# Mutating a nanobody against an SDR family oxidoreductase

An aspartate on a target loop is the most distinctive residue of this site, drawing both charged side chains and backbone groups from the binder. The target is an SDR family NAD(P)-dependent oxidoreductase from Eubacteriales, and the binder is a nanobody. The structures, and every verdict on whether binding rises, falls or holds, are computed rather than measured.

Target sequence: MKVLVIGADKGLGALLPGVLKEGGHDVAAGYYNLEGYSGDTDDDILRLQMDVTDETQLLKAADRLKEKYGELDAVIDVAGILLNDDREKNLLEQPLESIRAHMDVNALGLLLAFRSLLPVMAKGSRFFAVTSEGGSFTLAGTLFPAYSVSKTAANKFVQVLRLTLAEQGNTDVDLIAVHPGRMNTEMGRTTANMEPIDSAYGFRDLVEGKTKVDSSKNWFIDYKGNPMPV

Starting nanobody: EVQLVESGGGLVQAGGSLRLFCAASGFTVKKHFMAWLRQAPGKRREWVALITNVGTKFYAKSVKDRFTISRDNAKNTVSLQMNSLKPEDTAIYFCAKIDGSGGSRFSSWGQGTQVTVSS

Structure prediction before any mutation:
Amino acid sequence: MKVLVIGADKGLGALLPGVLKEGGHDVAAGYYNLEGYSGDTDDDILRLQMDVTDETQLLKAADRLKEKYGELDAVIDVAGILLNDDREKNLLEQPLESIRAHMDVNALGLLLAFRSLLPVMAKGSRFFAVTSEGGSFTLAGTLFPAYSVSKTAANKFVQVLRLTLAEQGNTDVDLIAVHPGRMNTEMGRTTANMEPIDSAYGFRDLVEGKTKVDSSKNWFIDYKGNPMPV
Amino acid sequence: EVQLVESGGGLVQAGGSLRLFCAASGFTVKKHFMAWLRQAPGKRREWVALITNVGTKFYAKSVKDRFTISRDNAKNTVSLQMNSLKPEDTAIYFCAKIDGSGGSRFSSWGQGTQVTVSS
């Protein structure tokens, strides 16, 4: 399958290209900062500059993807931020520019990535938008408050976009919100079973259809295909 | 037959350095995620460093900026450069191959190599 990973700079996003290549897929990887990429360069992975807040970069990436692959079979959009102000300060104290940054990247960035890539997505393709359990109204809490608000907005964008496609009679692309597991830091877990790697293989199973998902019933799931509460 | 053989362990004073090696046979390290794990006495085994099949590197927080994982494709080896060693780094160190399927992360383990850091 022809698969694009957006947000391949670190964490889950940095694991996904290798996991997908191991599965025999054709892989493109999008980076917030491609200049900072320090892995192998002697492979056939198409690496692209893709700041999800920069429409010019996203449209250039879409052109490059169309040129190389024609169409994409799947997109995994992992792009997102969790800034230190959000780890340290509640909403009553946090600077508005930090809160706006979370909304711009985590919510609006999802919308912009989806609509920029939609023209290059094949019939029967899937767009996996990585959101969070923090976007659930049911799973209430005060941890990472601006991040959580932004992921709620991201989940709502997914819902509204799904309804918009249905109203237009567009059944070509399936847009699904996915909680990736608990990724509240970079990959620094100390157990022998590293959840970021579990998540990466879970996304491969979703892409390959080994994990069956009926998105008409549950459009917000975890990386194992289980329903998440809205 | 998949085999992993760790070497390079030993006794070193705090602040010192060691380089561990993992010789692999029966598979090509370049095609896999390769990891270093460690187990201190009375502790559970923990992840230390990872290099992906596309050369991306990851480190546990406790070793970041002190340890460097690398791969030598010509020799089919993985290595771990350990600098600024602390007594807390005392453990048996294991090389592992990671396979993608279901619930299994580390499908192969070597015998390990002992690292002892004296204060």

Numbering is sequential along each chain, with no antibody scheme. The aspartate, target D40, forms salt bridges with binder K30 and R71 and hydrogen bonds with the CDR2 backbone. Binder F33 and F58 rest on the target helix spanning A14 to V19, while CDR3 meets target residues from M194 to Y201. Each mutant is compared with the baseline, the best design so far.

## L to T at position 50, V to K at 54, F to Y at 58

These CDR2 mutations come out far behind in the prediction. In the baseline, binder V54 nestles against target G18 and I45, binder F58 covers target A14 and L15, and binder L50 makes only light contact. A lysine may fit poorly in the valine's nonpolar niche, but the mutant cannot be placed reliably and no mutation can be singled out.

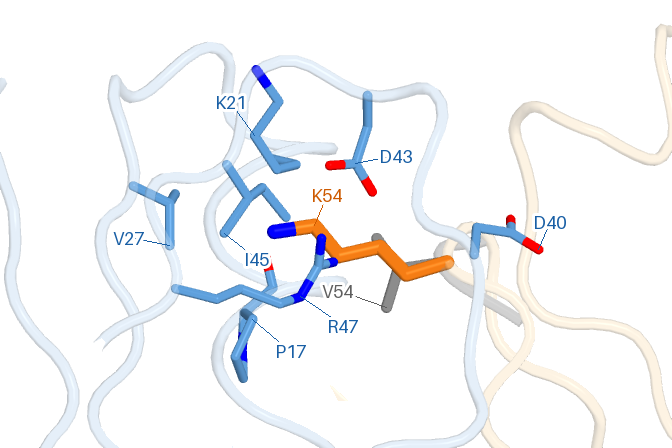
V to K at position 54, overlaid on the earlier pose near target K21, D40 and I45, with the old side chain gray, the new one orange and target residues blue. Each close-up shows one of several predicted models, with close polar atoms joined by dashes; the text follows the consensus of the predictions, so the two can differ.

## R to L at position 105

Predicted affinity decreases with leucine at this CDR3 position. Both side chains lie against target I197 and D198, and leucine also reaches M194, but only arginine forms a salt bridge with D198. The added nonpolar contact apparently does not repay the lost charge pair.

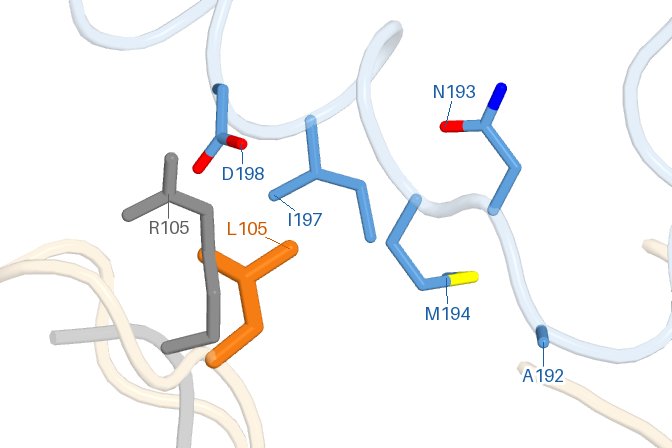
R to L at position 105, beside target M194, I197 and D198.

## H to S at position 32, I to F at 98, G to P at 100

Together these mutations leave predicted affinity about the same, and none is kept. In CDR3, F98 sits more fully on target I197 and Y201 than isoleucine does, while P100 trades a backbone hydrogen bond to Y201 for packing. In CDR1, S32 loses a faint contact with target E22. Gains and losses may cancel.

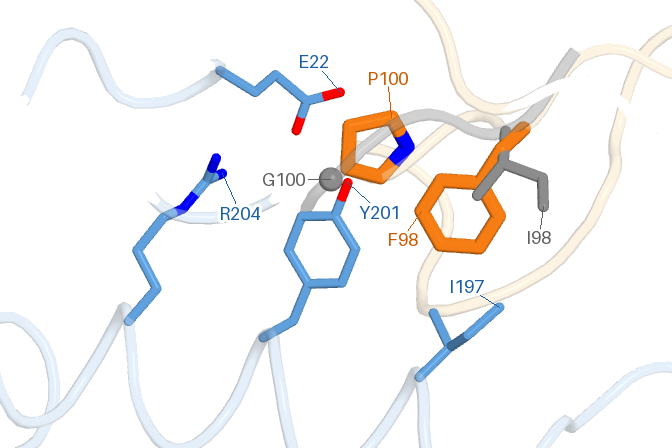
G to P at position 100 and I to F at 98, near target I197 and Y201.

## G to M at position 100, R to Y at 105

This CDR3 pair is expected to hurt greatly. Tyrosine cannot reproduce the salt bridge to target D198, and methionine may crowd the spot where the glycine backbone bonds to target Y201. Both ideas are inferences, since the mutant has no dependable modelled pose.

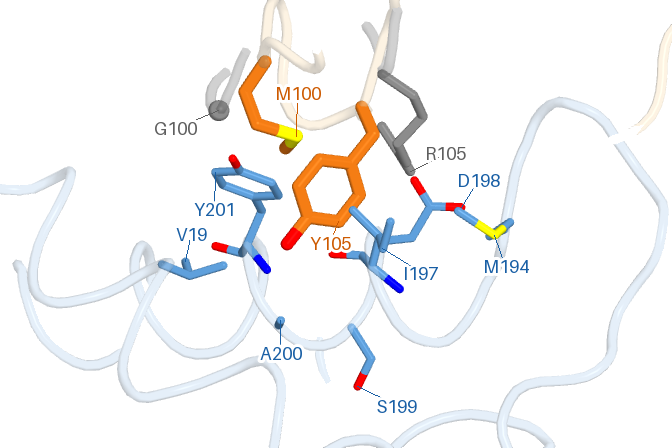
R to Y at position 105 and G to M at 100, overlaid on the earlier pose near target D198 and Y201.

## L to V at position 50

Valine at this CDR2 position comes out level in the prediction, so the baseline stands. Leucine grazes target L15 and I197, whereas valine meets M194. The nanobody also shifts, and its framework residues E46 and W47 gain hydrogen bonds to target T191. New contacts need not mean a better design.

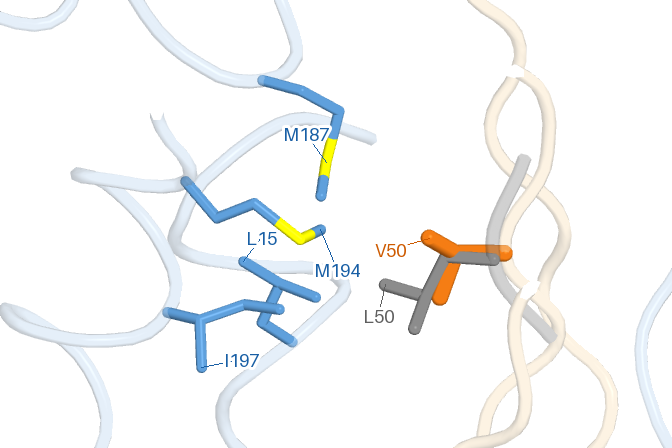
L to V at position 50, among target L15, M194 and I197.

## F to D at position 33, F to L at 58, Y to V at 59

This mutant is expected to be a much weaker binder. It removes the CDR1 and CDR2 rings that cover target A14, L15, G18 and V19, along with binder Y59, which has no stable contact. No trustworthy pose emerges, but a carboxylate on that nonpolar helix face is plausibly costly.

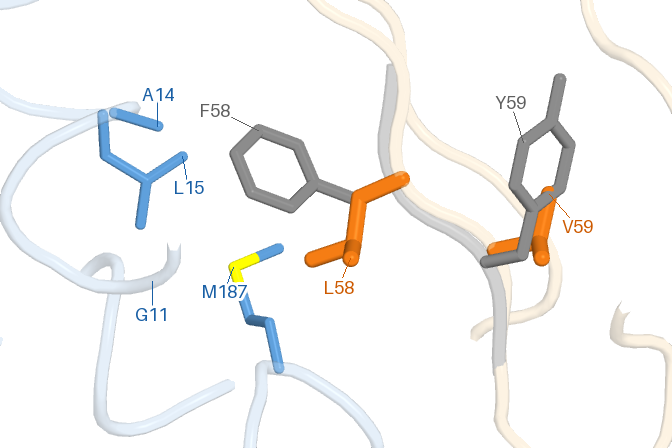
F to L at position 58 and Y to V at 59, overlaid on the earlier pose near target A14 and L15.

## I to Y at position 98, S to R at 101

With these CDR3 mutations, predicted affinity increases, and the mutant becomes the baseline. Binder Y98 settles onto target I197 and Y201, which isoleucine only brushes. Where serine makes no lasting contact, binder R101 leans on target Y201 and forms a salt bridge with D205, despite the nearby positive charge of target R204. Either mutation, or both, could supply the gain.

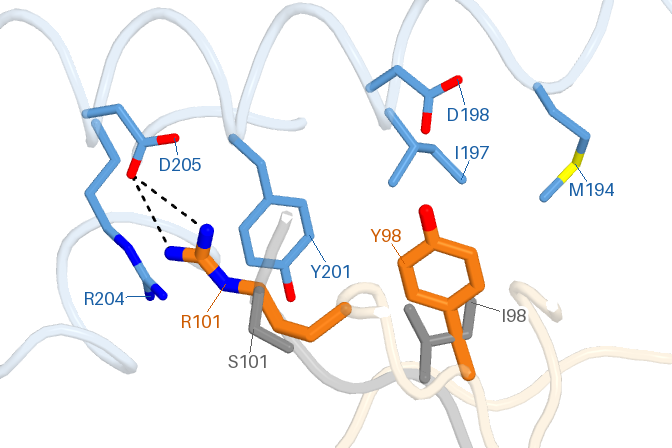
I to Y at position 98 and S to R at 101, near target I197, Y201, R204 and D205.

## T to A at position 56

Alanine at this CDR2 position is expected to help and is carried forward. Threonine skims target A14 and G39, whereas alanine sits snugly on A14. A small nonpolar side chain may let the loop approach the helix more comfortably.

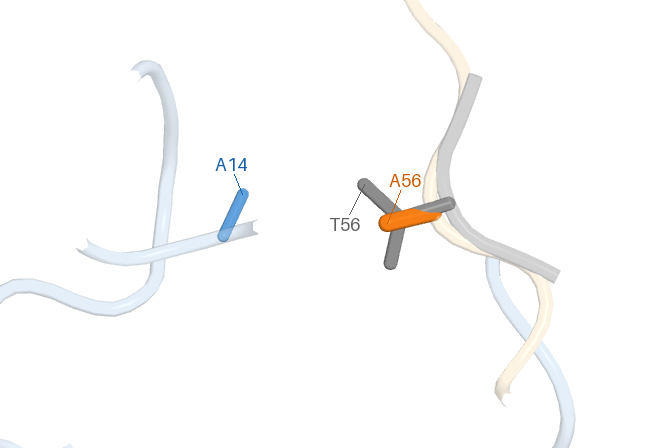
T to A at position 56, beside target A14.

## K to D at position 31

Reversing this CDR1 charge makes little difference to predicted affinity, and lysine stays. Neither side chain engages the target steadily, which probably explains the tolerance.

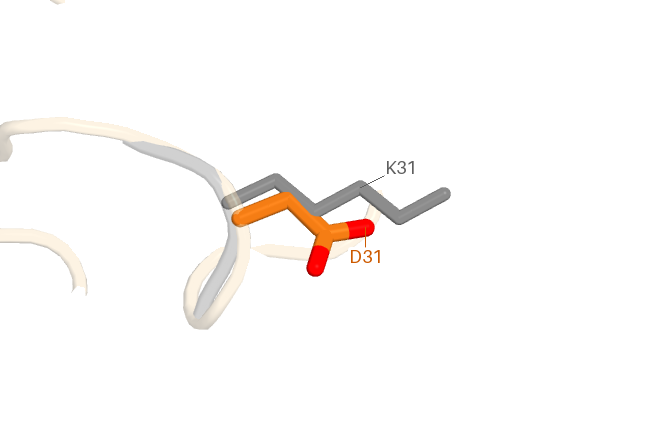
K to D at position 31, with no target residue close enough to draw.

## G to P at position 103

The proline mutant roughly ties with the baseline in the prediction and is not adopted. This CDR3 position has no persistent target contact before or after, and restricting its backbone brings no apparent benefit.

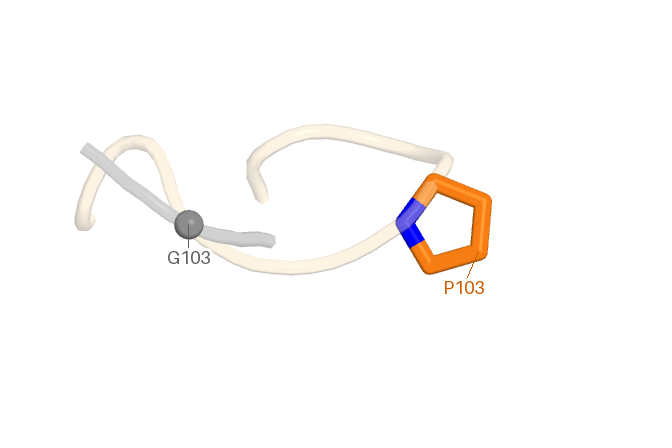
G to P at position 103, with the old binder overlaid on the new pose and no target residue near enough to draw.

## D to I at position 99, G to P at 100, G to S at 102

This CDR3 combination comes out ahead in the prediction and becomes the baseline. Binder G100 has by now lost its steady target contact, and proline supplies a ring that rests on target Y201. Positions 99 and 102 remain out of contact. Proline is a tempting explanation, but it also appears in an earlier neutral mutant, and its companions could affect loop shape or charge.

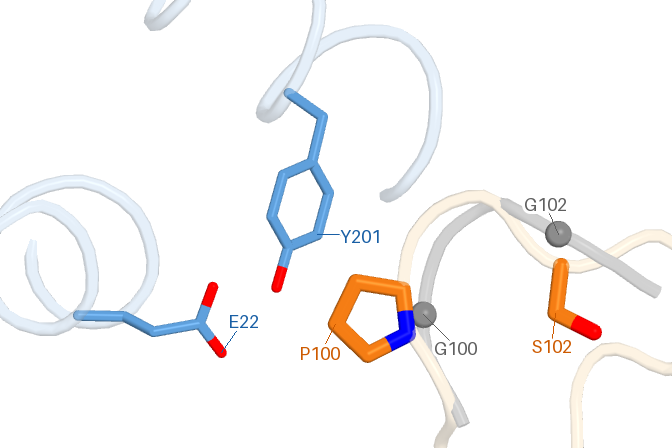
G to P at position 100 and G to S at 102, near target E22 and Y201.

## F to Y at position 33, R to H at 101

Predicted affinity decreases sharply with this pair. Binder Y33 stays on target G18 and V19 and adds hydrogen bonds to the backbone of L15 and V19, but loses I197. Binder H101 gives up the salt bridge to target D205, plausibly because histidine is shorter and mostly uncharged. The new hydrogen bonds do not appear to compensate.

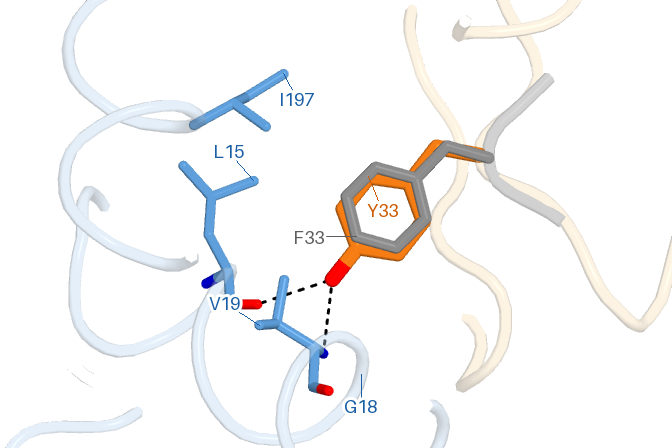
F to Y at position 33, among target L15, G18, V19 and I197.

## Y to V at position 98, I to N at 99

These neighboring CDR3 mutations are expected to hurt. Binder Y98 lies against target I197, which valine hardly reaches, and position 99 has no steady contact either way. Lost packing is a likely cause, although an indirect effect of asparagine remains possible.

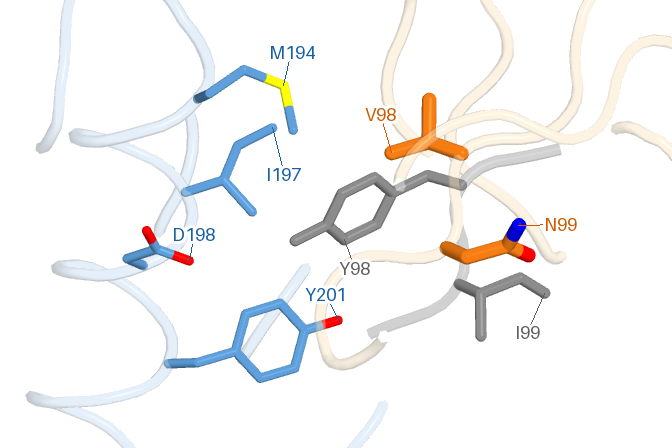
Y to V at position 98 and I to N at 99, near target I197 and Y201.

## A to T at position 56, Y to V at 98

Combining these mutations gives a design expected to be a weaker binder. Threonine keeps the contact with target A14, but valine again scarcely reaches I197. Binder R105, though unchanged, loses its packing on target M194 and its salt bridge to D198. Both V98 mutants fall behind, suggesting that a large side chain matters here, though neither isolates it.

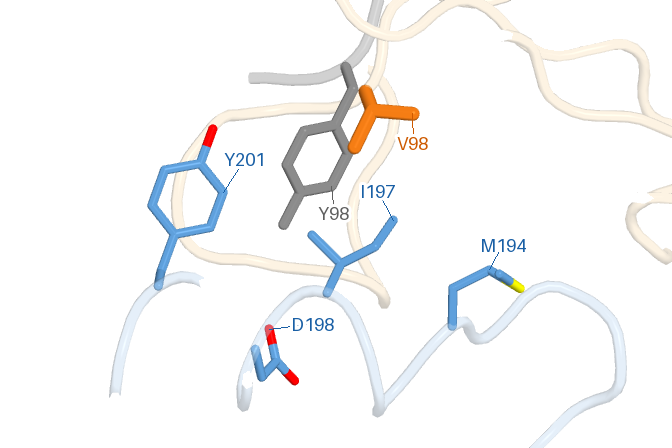
Y to V at position 98, near target M194, I197 and D198.

## T to A at position 52, G to Q at 55

In the prediction, this CDR2 pair falls far behind. In the baseline, binder T52 just brushes target L15, and the backbone of binder G55 bonds to target D40. Glycine may permit a turn that glutamine strains, but without a credible pose the cause stays uncertain.

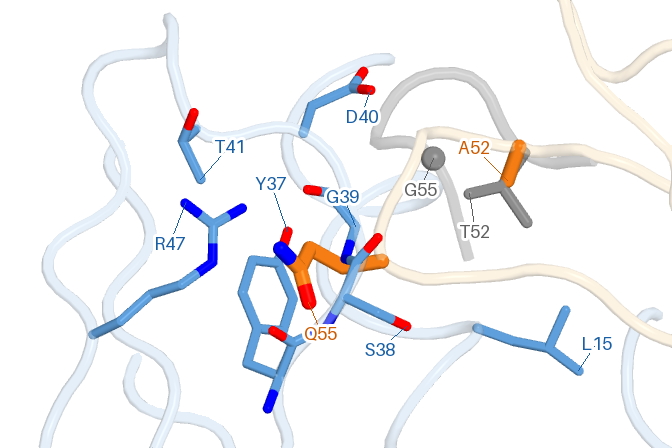
G to Q at position 55 and T to A at 52, overlaid on the earlier pose near target L15, Y37 and D40.

## G to Q at position 55, P to I at 100, R to K at 101

Together these mutations are expected to hurt severely. Binder Q55 touches target D40, but binder positions 54 and 55 lose their backbone hydrogen bonds to it, and binder K30 loses its salt bridge. In CDR3, I100 still meets target Y201, while K101, despite its charge, no longer pairs with target D205. Damage at both aspartates probably contributes.

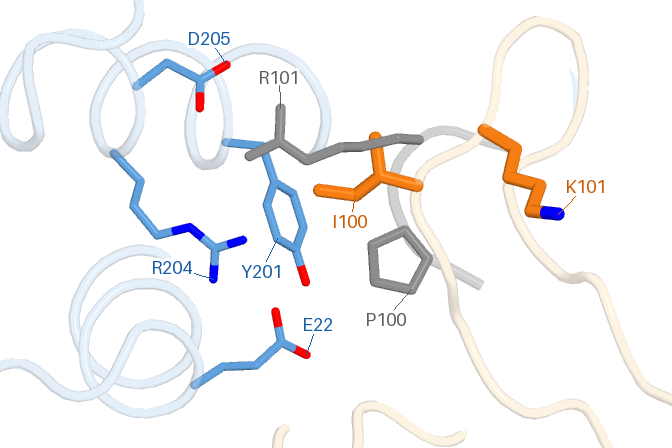
P to I at position 100 and R to K at 101, near target Y201, R204 and D205.

## The final design

The best design overall: EVQLVESGGGLVQAGGSLRLFCAASGFTVKKHFMAWLRQAPGKRREWVALITNVGAKFYAKSVKDRFTISRDNAKNTVSLQMNSLKPEDTAIYFCAKYIPRSGSRFSSWGQGTQVTVSS

It carries T to A at position 56, I to Y at 98, D to I at 99, G to P at 100, S to R at 101 and G to S at 102. It comes out far ahead of the starting nanobody in the prediction, with a confidently modelled interface.

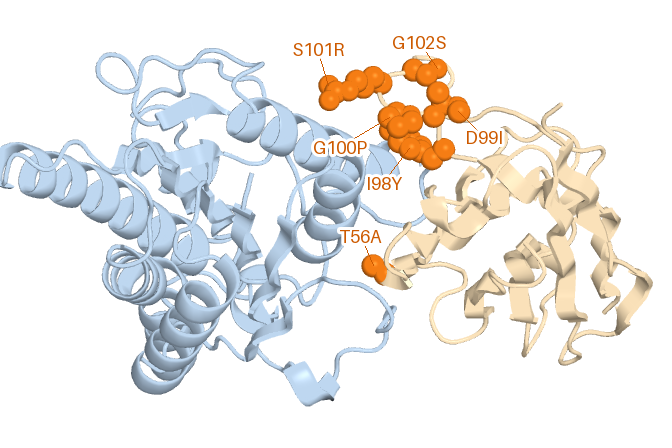
The whole final complex, with the target pale blue, the binder pale orange and side chains that differ from the start as orange spheres.

## What this target wants

Around target D40, the predictions favor keeping binder K30 and R71 as charge partners, with V54 and G55 presenting their backbone. Along the target helix from A14 to V19, they favor nonpolar cover from binder F33, F58 and a small A56.

On the CDR3 side, they favor binder Y98 on target I197 and binder P100 on target Y201, while the unmutated W47 and F106 cover target M194. Binder arginines at 101 and 105 pair with target D205 and D198, respectively.

The predictions argue against removing the charge at binder position 105. Less directly, because those mutations come in groups, they also argue against charges at 33 or 54, a larger residue at 55, a small one at 98, and histidine or lysine at 101.